# Designing a minibinder against an NYN domain-containing protein

The target was an NYN domain-containing protein from Candidatus Berkelbacteria.

Target sequence: MEDSRERIVILIDGPNFYNIARIMAIRVDYLKLINILTTERRVVAKTIFCKLPHSNSIRCFHRKLKRKYHLKVICGQYIDQDIDYLLQEEIEYFSNRDDVDTIVLIAGDGGYFDNLNHAHQDHQKKIEVYAIKEVLNHDYFGNGFKLIDLRELRPFIAEDILSRKKRIGPTGKKRHTNHRKNENQQPSRRLRKKQRSF

Starting binder: MSLRELFFFIMDFAKKFKNGELSDEEFEKLASKIKKLLQSYFYEVVFNGDDDDEDTKKKKFLIELIEDQLDYLIRKYKKRR

Predicted structure:
């Protein structure tokens, strides 16, 4: 019976998603994101496309993506190289696979429409796009794609404020962190014990 | 309704609340419906699921995420009134 589940591929445009997260004033909790995307579905692949890291901080983040979240990380070959071509190739690759039902694009923009439409029309793949809907071109709408606005998803994928503060203050420095516990809703004792908030 | 479908239902519910698109009666009816569905899923997954199973862990995590958001919306609703 588990083999009857929807088989999905998750492709994440790393640079665009980072920019969207900054605009939304959040850090993405990848455990929350992946759980939302994968619950009740079978994961064939989950890949994030990133620019070539230029600092140890970014290299460390890429290692965390691999180790903690089990994402495949595909990088450009040169500093500041655009990753759109790499993501487009991966869409076409999975479009031709018989073991994939759905292609899930995170942080899509207009640059991927033709590849997604080819997958949908020619290979009968279901298409889910998580993006800022106002910046998607008109062709995305009315094509049978499932479109989810990342701003609506924001409360569910934002990193807990308490978790963020643990990462930036090893010695108890408090100049950047003015703790306002009431900003992190207090819905119940269970939630306080988990120290999770959206 | 599947658990994943419930997640998208609460996402739409949160959007409508933030946009002022829900009357008090609509909010209370939908919040009650979500709470009943969530309680049903808590019983099914938490008490009958295998804690070592990866799918059970994913469902528990998603249930907690939905619960956190519902509790938050109810608190904001009560303060707004």

All complexes described here were modeled, so both the structures and the binding outcomes are predictions rather than measurements.

## The binder's first helix

Round 1 tried Arg4Phe + Phe7Leu + Glu67Lys + Arg75His, which was predicted to weaken binding greatly. Binder Arg4 had formed a salt bridge with target Glu128 and hydrogen bonds to Tyr130 and the Ile36 backbone. Phenylalanine, lacking polar groups, merely rested against target Ile36 and Arg41, while the smaller binder Leu7 no longer reached target Leu153. These losses probably mattered most, since binder positions 67 and 75 made no lasting contact.

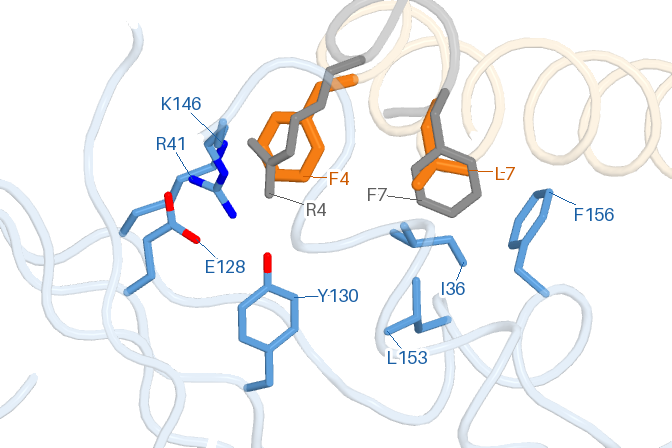
Arg4Phe and Phe7Leu, with old side chains in gray, new ones in orange, and target residues including Ile36, Glu128 and Leu153 in blue. Only one of the repeated predictions is pictured each time, with dashes for its possible hydrogen bonds; the description keeps to bonds found in a majority of the models.

In round 2, Arg4Tyr + Phe7Gln + Phe8Tyr + Tyr72Arg was predicted to impair binding severely. The variant could not be placed reliably on the target. Plausible causes were the removal of the arginine's polar bonds and the arrival of an amide where binder Phe7 had met the hydrophobic target residues Ile36, Leu153 and Phe156.

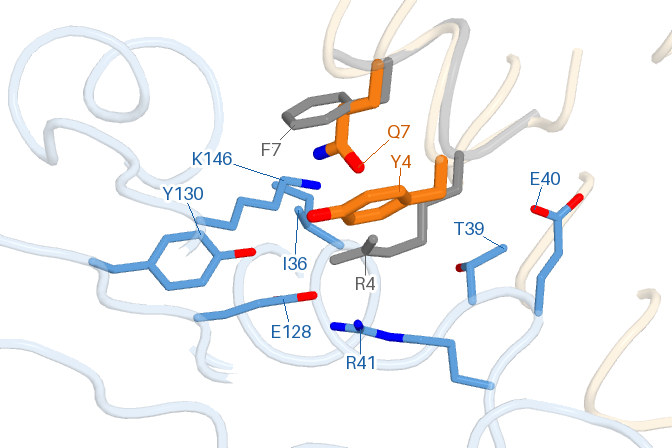
Arg4Tyr and Phe7Gln, laid onto the earlier pose near target Ile36, Glu128 and Tyr130.

Phe7Ile + Lys58Asn, in round 3, was predicted to weaken binding. Binder Ile7 touched target Ile36 but not Leu153 or Phe156, suggesting that it was too short to span the patch. Binder Asn58 also lacked the lysine's hydrogen bond to target Thr38. The starting design remained the running best.

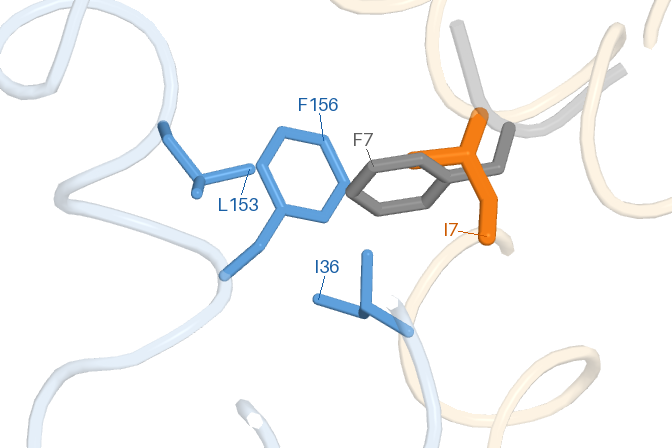
Phe7Ile beside target Ile36, Leu153 and Phe156.

## The first and third helices around target Ile36 and Phe156

Round 4 introduced Asp51Pro + Gln69Glu, which was predicted to improve binding and became the running best. Binder Glu69 still lay against target Phe156, and its negative charge added a salt bridge to target Arg164. Binder Pro51 had no stable contact but may have stiffened its loop. The pose also moved, and neither edit could be credited alone.

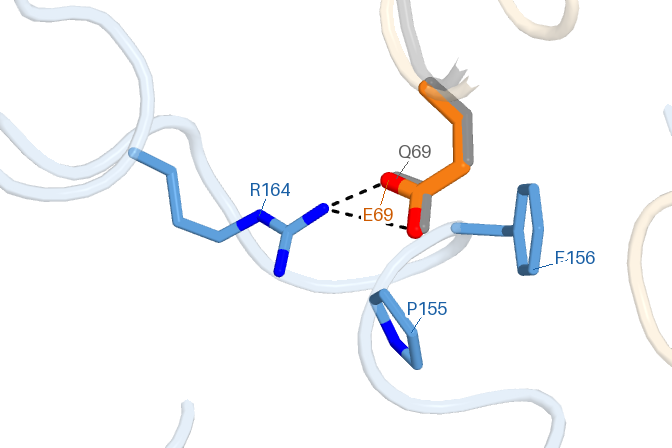
Gln69Glu near target Pro155, Phe156 and Arg164, with the old binder laid onto the new pose.

With Arg4Met + Phe7Asn + Leu62Ile + Leu65Ile, round 5 was predicted to weaken binding sharply. No dependable pose emerged. Methionine could not supply the charged tip of binder Arg4, and asparagine was probably a poor match for the hydrophobic surface under binder Phe7.

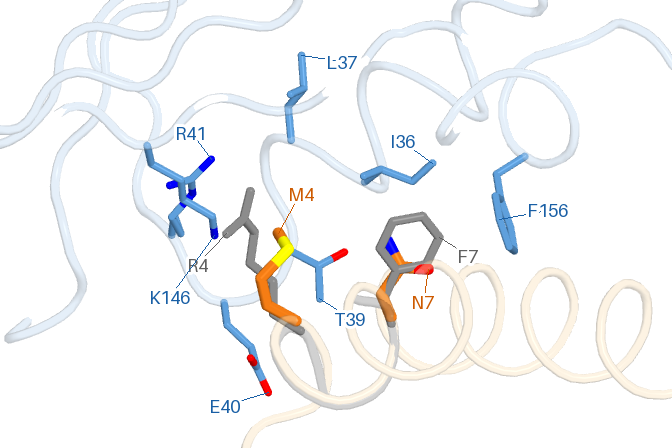
Arg4Met and Phe7Asn, superimposed on the earlier pose near target Ile36, Glu40 and Phe156.

Round 6 combined Arg4Asn + Phe8Leu + Lys59Thr + Asp68Trp and was predicted to impair binding greatly. The binder's placement was again uncertain, this time with its Phe7 intact. Its short, neutral Asn4 was a likely contributor, being unable to form a salt bridge with target Glu128.

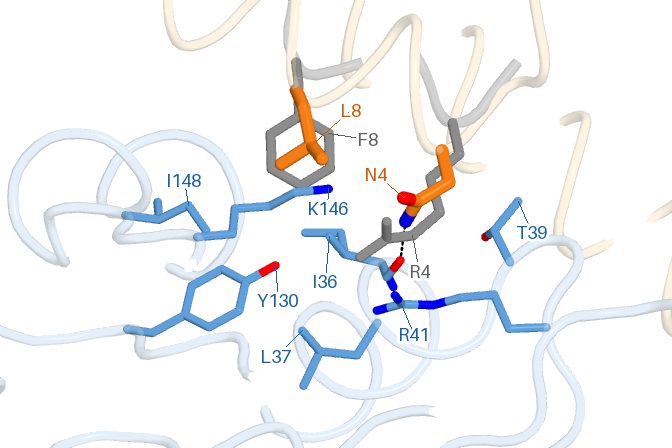
Arg4Asn and Phe8Leu beside target Ile36, Tyr130, Lys146 and Ile148.

Met11Phe + Phe61His followed in round 7 and was predicted to weaken binding markedly. Binder Phe11 kept the methionine's target neighbors, Ile148, Glu152, Leu153 and Phe156. Binder His61 gained a hydrogen bond to target Asn35 but left Leu31. As the pose moved, binder Ile10 parted from target Phe156 and binder Glu69 lost its salt bridge, so the cost may have arisen partly away from the edits.

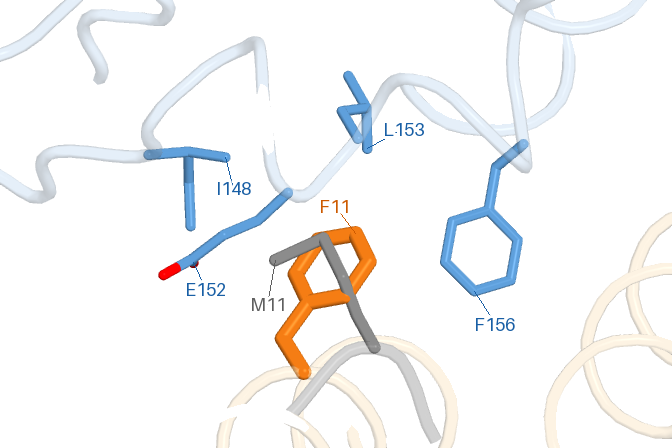
Met11Phe among target Ile148, Glu152, Leu153 and Phe156.

In round 8, Phe42Tyr + Phe47Glu + Lys60Leu + Leu65Ile was predicted to strengthen binding, and all four edits entered the running best. Binder Ile65 stayed against target Lys32 and exchanged Ile36 for Phe156, while binder Leu62 took up the contact with target Ile36. On the binder's second helix, Tyr42 newly met target Pro170; binder Glu47 and Leu60 had no persistent partners. Fuller hydrophobic packing in the adjusted pose may explain the gain, though no edit was isolated.

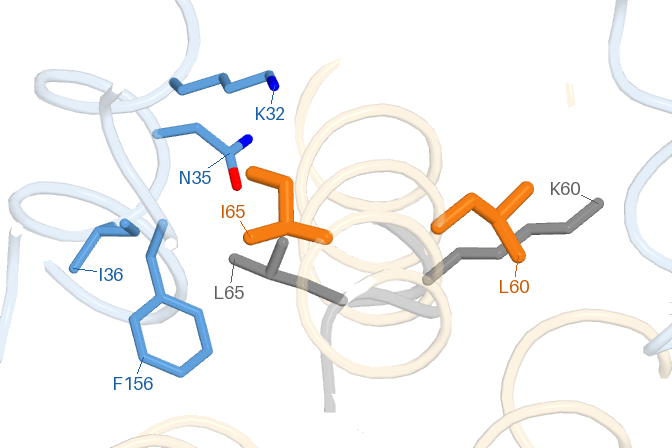
Leu65Ile and Lys60Leu, shown with target Lys32, Asn35, Ile36 and Phe156.

## The target's Glu40 loop and Glu152 helix

Round 9 tested Leu3Ile + Asp55Trp + Arg75Tyr + Lys79Asn, which was predicted to leave binding about the same and was not kept. Binder Trp55 traded a salt bridge with target Arg5 for packing against Arg5, Glu40, Arg41 and Arg42, and binder Tyr75 reached target Arg167. Meanwhile, binder Arg4 lost its bonds to target Glu40, Glu128 and Tyr130. The gains and losses apparently canceled.

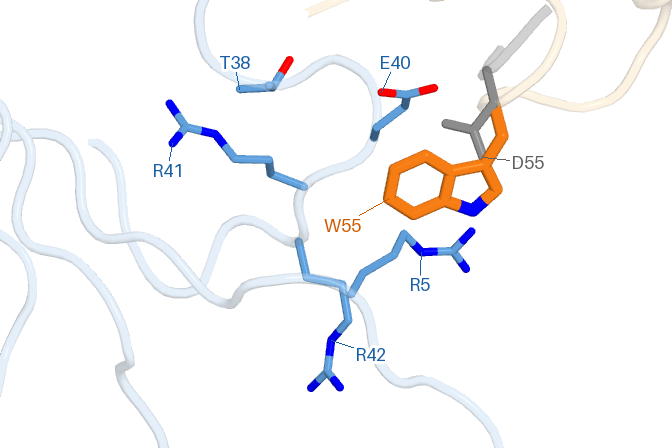
Asp55Trp beside target Arg5, Glu40, Arg41 and Arg42.

Met11Phe + Lys59Arg, in round 10, was predicted to impair binding. Binder Arg59 added a salt bridge to target Glu40, and binder Phe11 retained the methionine's partners, but binder Arg4 lost its hydrogen bond to target Tyr130. The rigid ring may have nudged the first helix, although the contacts gave no clear cause.

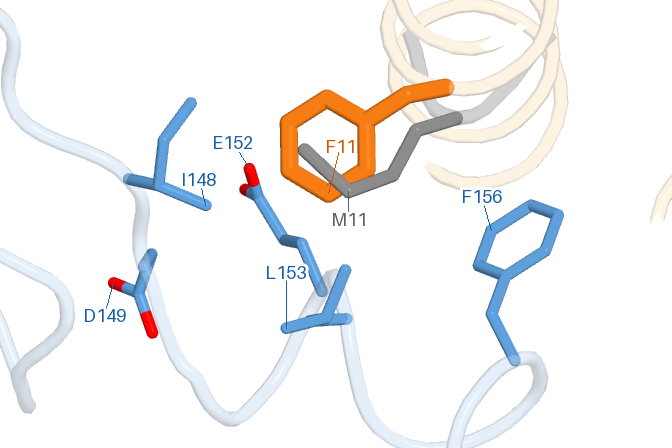
Met11Phe with target Ile148, Glu152, Leu153 and Phe156.

Round 11 brought Lys18Arg + Leu62Ile + Arg75Lys + Lys79Val, with little predicted change in binding, so the running best stood. Binder Ile62 covered target Ile36 and Thr39 as leucine had, though the backbone hydrogen bonds from binder positions 58 and 62 to target Asn35 disappeared. Either aliphatic side chain seemed to suit this site.

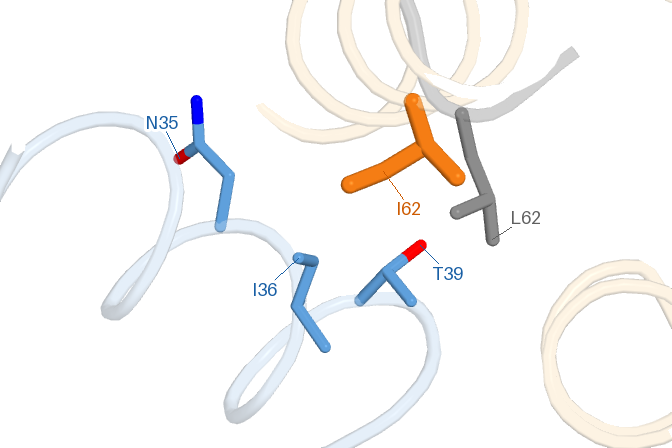
Leu62Ile against target Asn35, Ile36 and Thr39.

In round 12, Met11Lys + Ser40Ala was predicted to leave binding essentially unchanged and was not carried forward. Binder Lys11 lost target Leu153 but still lay along Ile148 and Phe156, and it formed a salt bridge with Glu152. Its flexible hydrocarbon stem probably stood in for methionine while its charge found a partner. Binder Ala40 made no lasting contact.

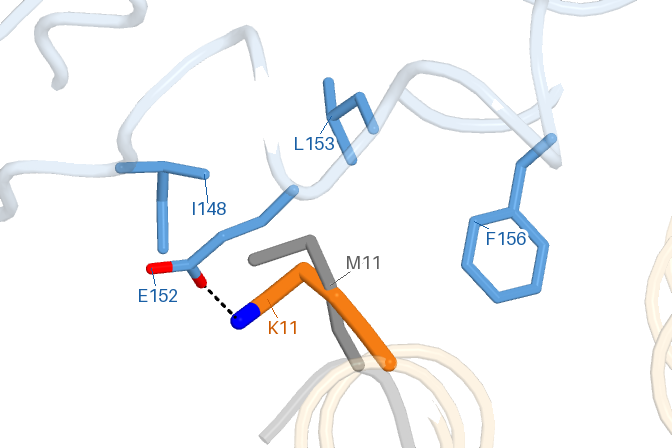
Met11Lys among target Ile148, Glu152, Leu153 and Phe156.

Round 13 applied Met11Phe + Lys15Arg + Phe61His + Arg75Lys; predicted binding was about level, and the running best was retained. Binder Arg15 lacked the lysine's salt bridge to target Glu152, while binder His61 hydrogen-bonded to target Asn35 and this time kept Leu31. Both edits from round 7 were present without the earlier penalty, suggesting that their effect depended on the surrounding sequence. The contacts did not fully explain this tolerance, since bonds to target Arg5 and Tyr130 were also lost.

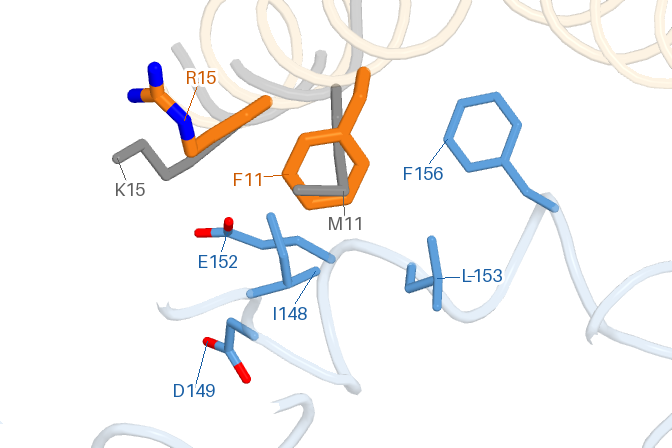
Met11Phe and Lys15Arg near target Ile148, Glu152 and Phe156.

## The target's Glu128 strand and neighboring helices

Arg4Glu + Met11Tyr, in round 14, was predicted to weaken binding greatly. Binder Glu4 formed salt bridges with target Arg41 and Lys146, but it sat near the like charges of Glu6 and Glu128 and lacked the arginine's hydrogen bonds. Binder Tyr11 added hydrogen bonds to target Glu152 and the Asp149 backbone. The new bonds apparently could not make up for the arginine's network.

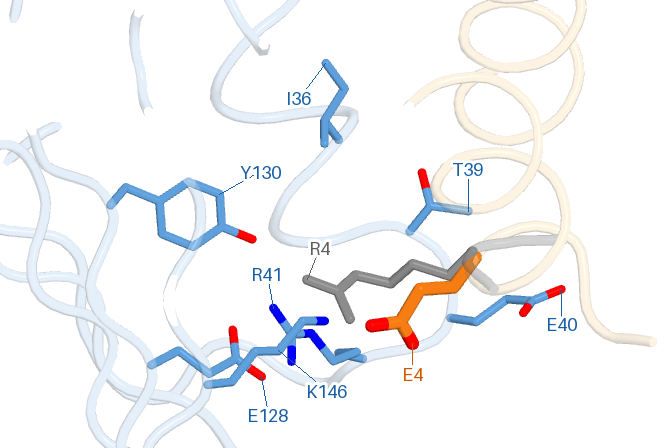
Arg4Glu among target Arg41, Glu128, Tyr130 and Lys146.

Round 15 tried Leu3Val + Phe8Trp + Ile65Tyr + Arg75Leu, which was predicted to impair binding severely. Binder Trp8 spread across target Tyr130, Ile148 and Leu153, while binder Arg4 lost its bonds to target Glu128 and Tyr130. Binder positions 10 and 65 both let go of target Phe156. The larger rings may have pushed the helices out of their earlier fit.

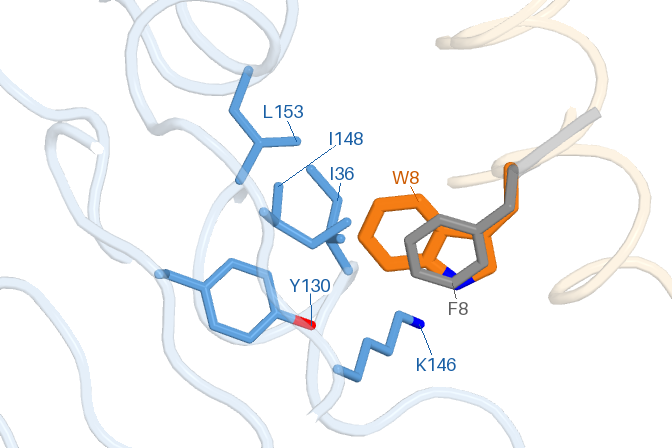
Phe8Trp near target Tyr130, Ile148 and Leu153, with the old binder laid onto the new pose.

In round 16, Arg4Lys + Leu62Arg was predicted to weaken binding sharply. The modeled complex was too uncertain to interpret. Lysine preserved the charge at binder position 4, but not the flat guanidinium group that can bond in several directions. Alternatively, the charged binder Arg62 may have been ill suited to target Ile36 and Thr39.

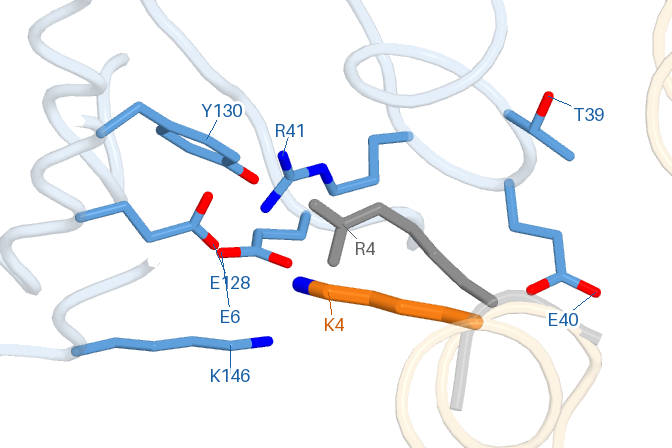
Arg4Lys, laid onto the earlier pose near target Glu40, Glu128 and Tyr130.

Met11Trp + Ile65Asn, in round 17, was predicted to impair binding greatly. No reliable arrangement was found. Both original side chains had touched target Phe156, so a bulky indole at one position and a small polar amide at the other may have disrupted that packing.

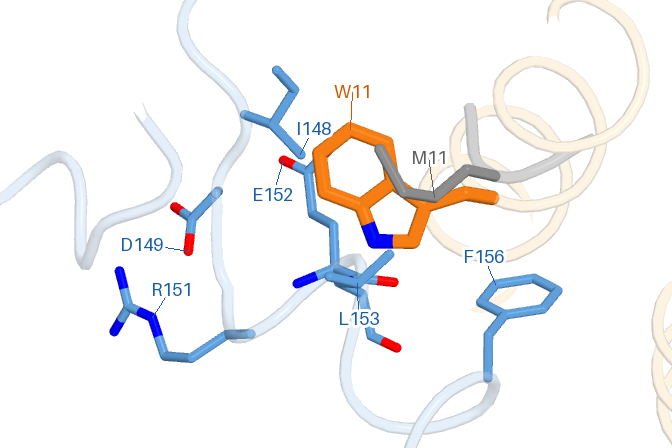
Met11Trp, superimposed on the earlier pose near target Ile148, Glu152, Leu153 and Phe156.

## The whole interface

The best design came from round 8 and carried Phe42Tyr + Phe47Glu + Asp51Pro + Lys60Leu + Leu65Ile + Gln69Glu. Together, these edits were predicted to improve binding greatly over the start, and the interface was modeled with confidence.

Final binder: MSLRELFFFIMDFAKKFKNGELSDEEFEKLASKIKKLLQSYYYEVVENGDPDDEDTKKKLFLIEIIEDELDYLIRKYKKRR

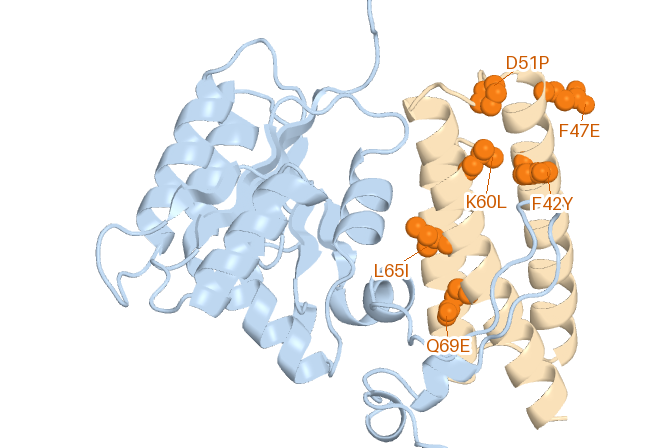
The final complex, with the target in pale blue, the binder in pale orange, and side chains that differ from the start as orange spheres.

On the binder's first helix, the predictions favored Arg4, bonded to target Glu128, Tyr130 and the Ile36 backbone, and Phe7, spanning target Ile36, Leu153 and Phe156. Every variant that replaced either was predicted to bind more weakly, although each carried other edits too. Binder position 11 suited a long, flexible chain such as methionine or lysine, and no variant with an aromatic ring there came out ahead.

On the binder's third helix, the predictions favored Phe61 and aliphatic residues at positions 62 and 65, covering the target's Lys32 to Ile36 helix face and Phe156. Polar contacts surrounded this core: binder Lys15 with target Glu152, binder Asp55 with target Arg5, and binder Lys58 with target Thr38. Binder Glu69 paired with a target arginine, Arg164 at first and Arg180 in the final model. The changes to avoid were small polar residues at binder positions 7 and 65, and combinations that added bulk or new contacts at the expense of the binder's Arg4 network or its packing against target Phe156.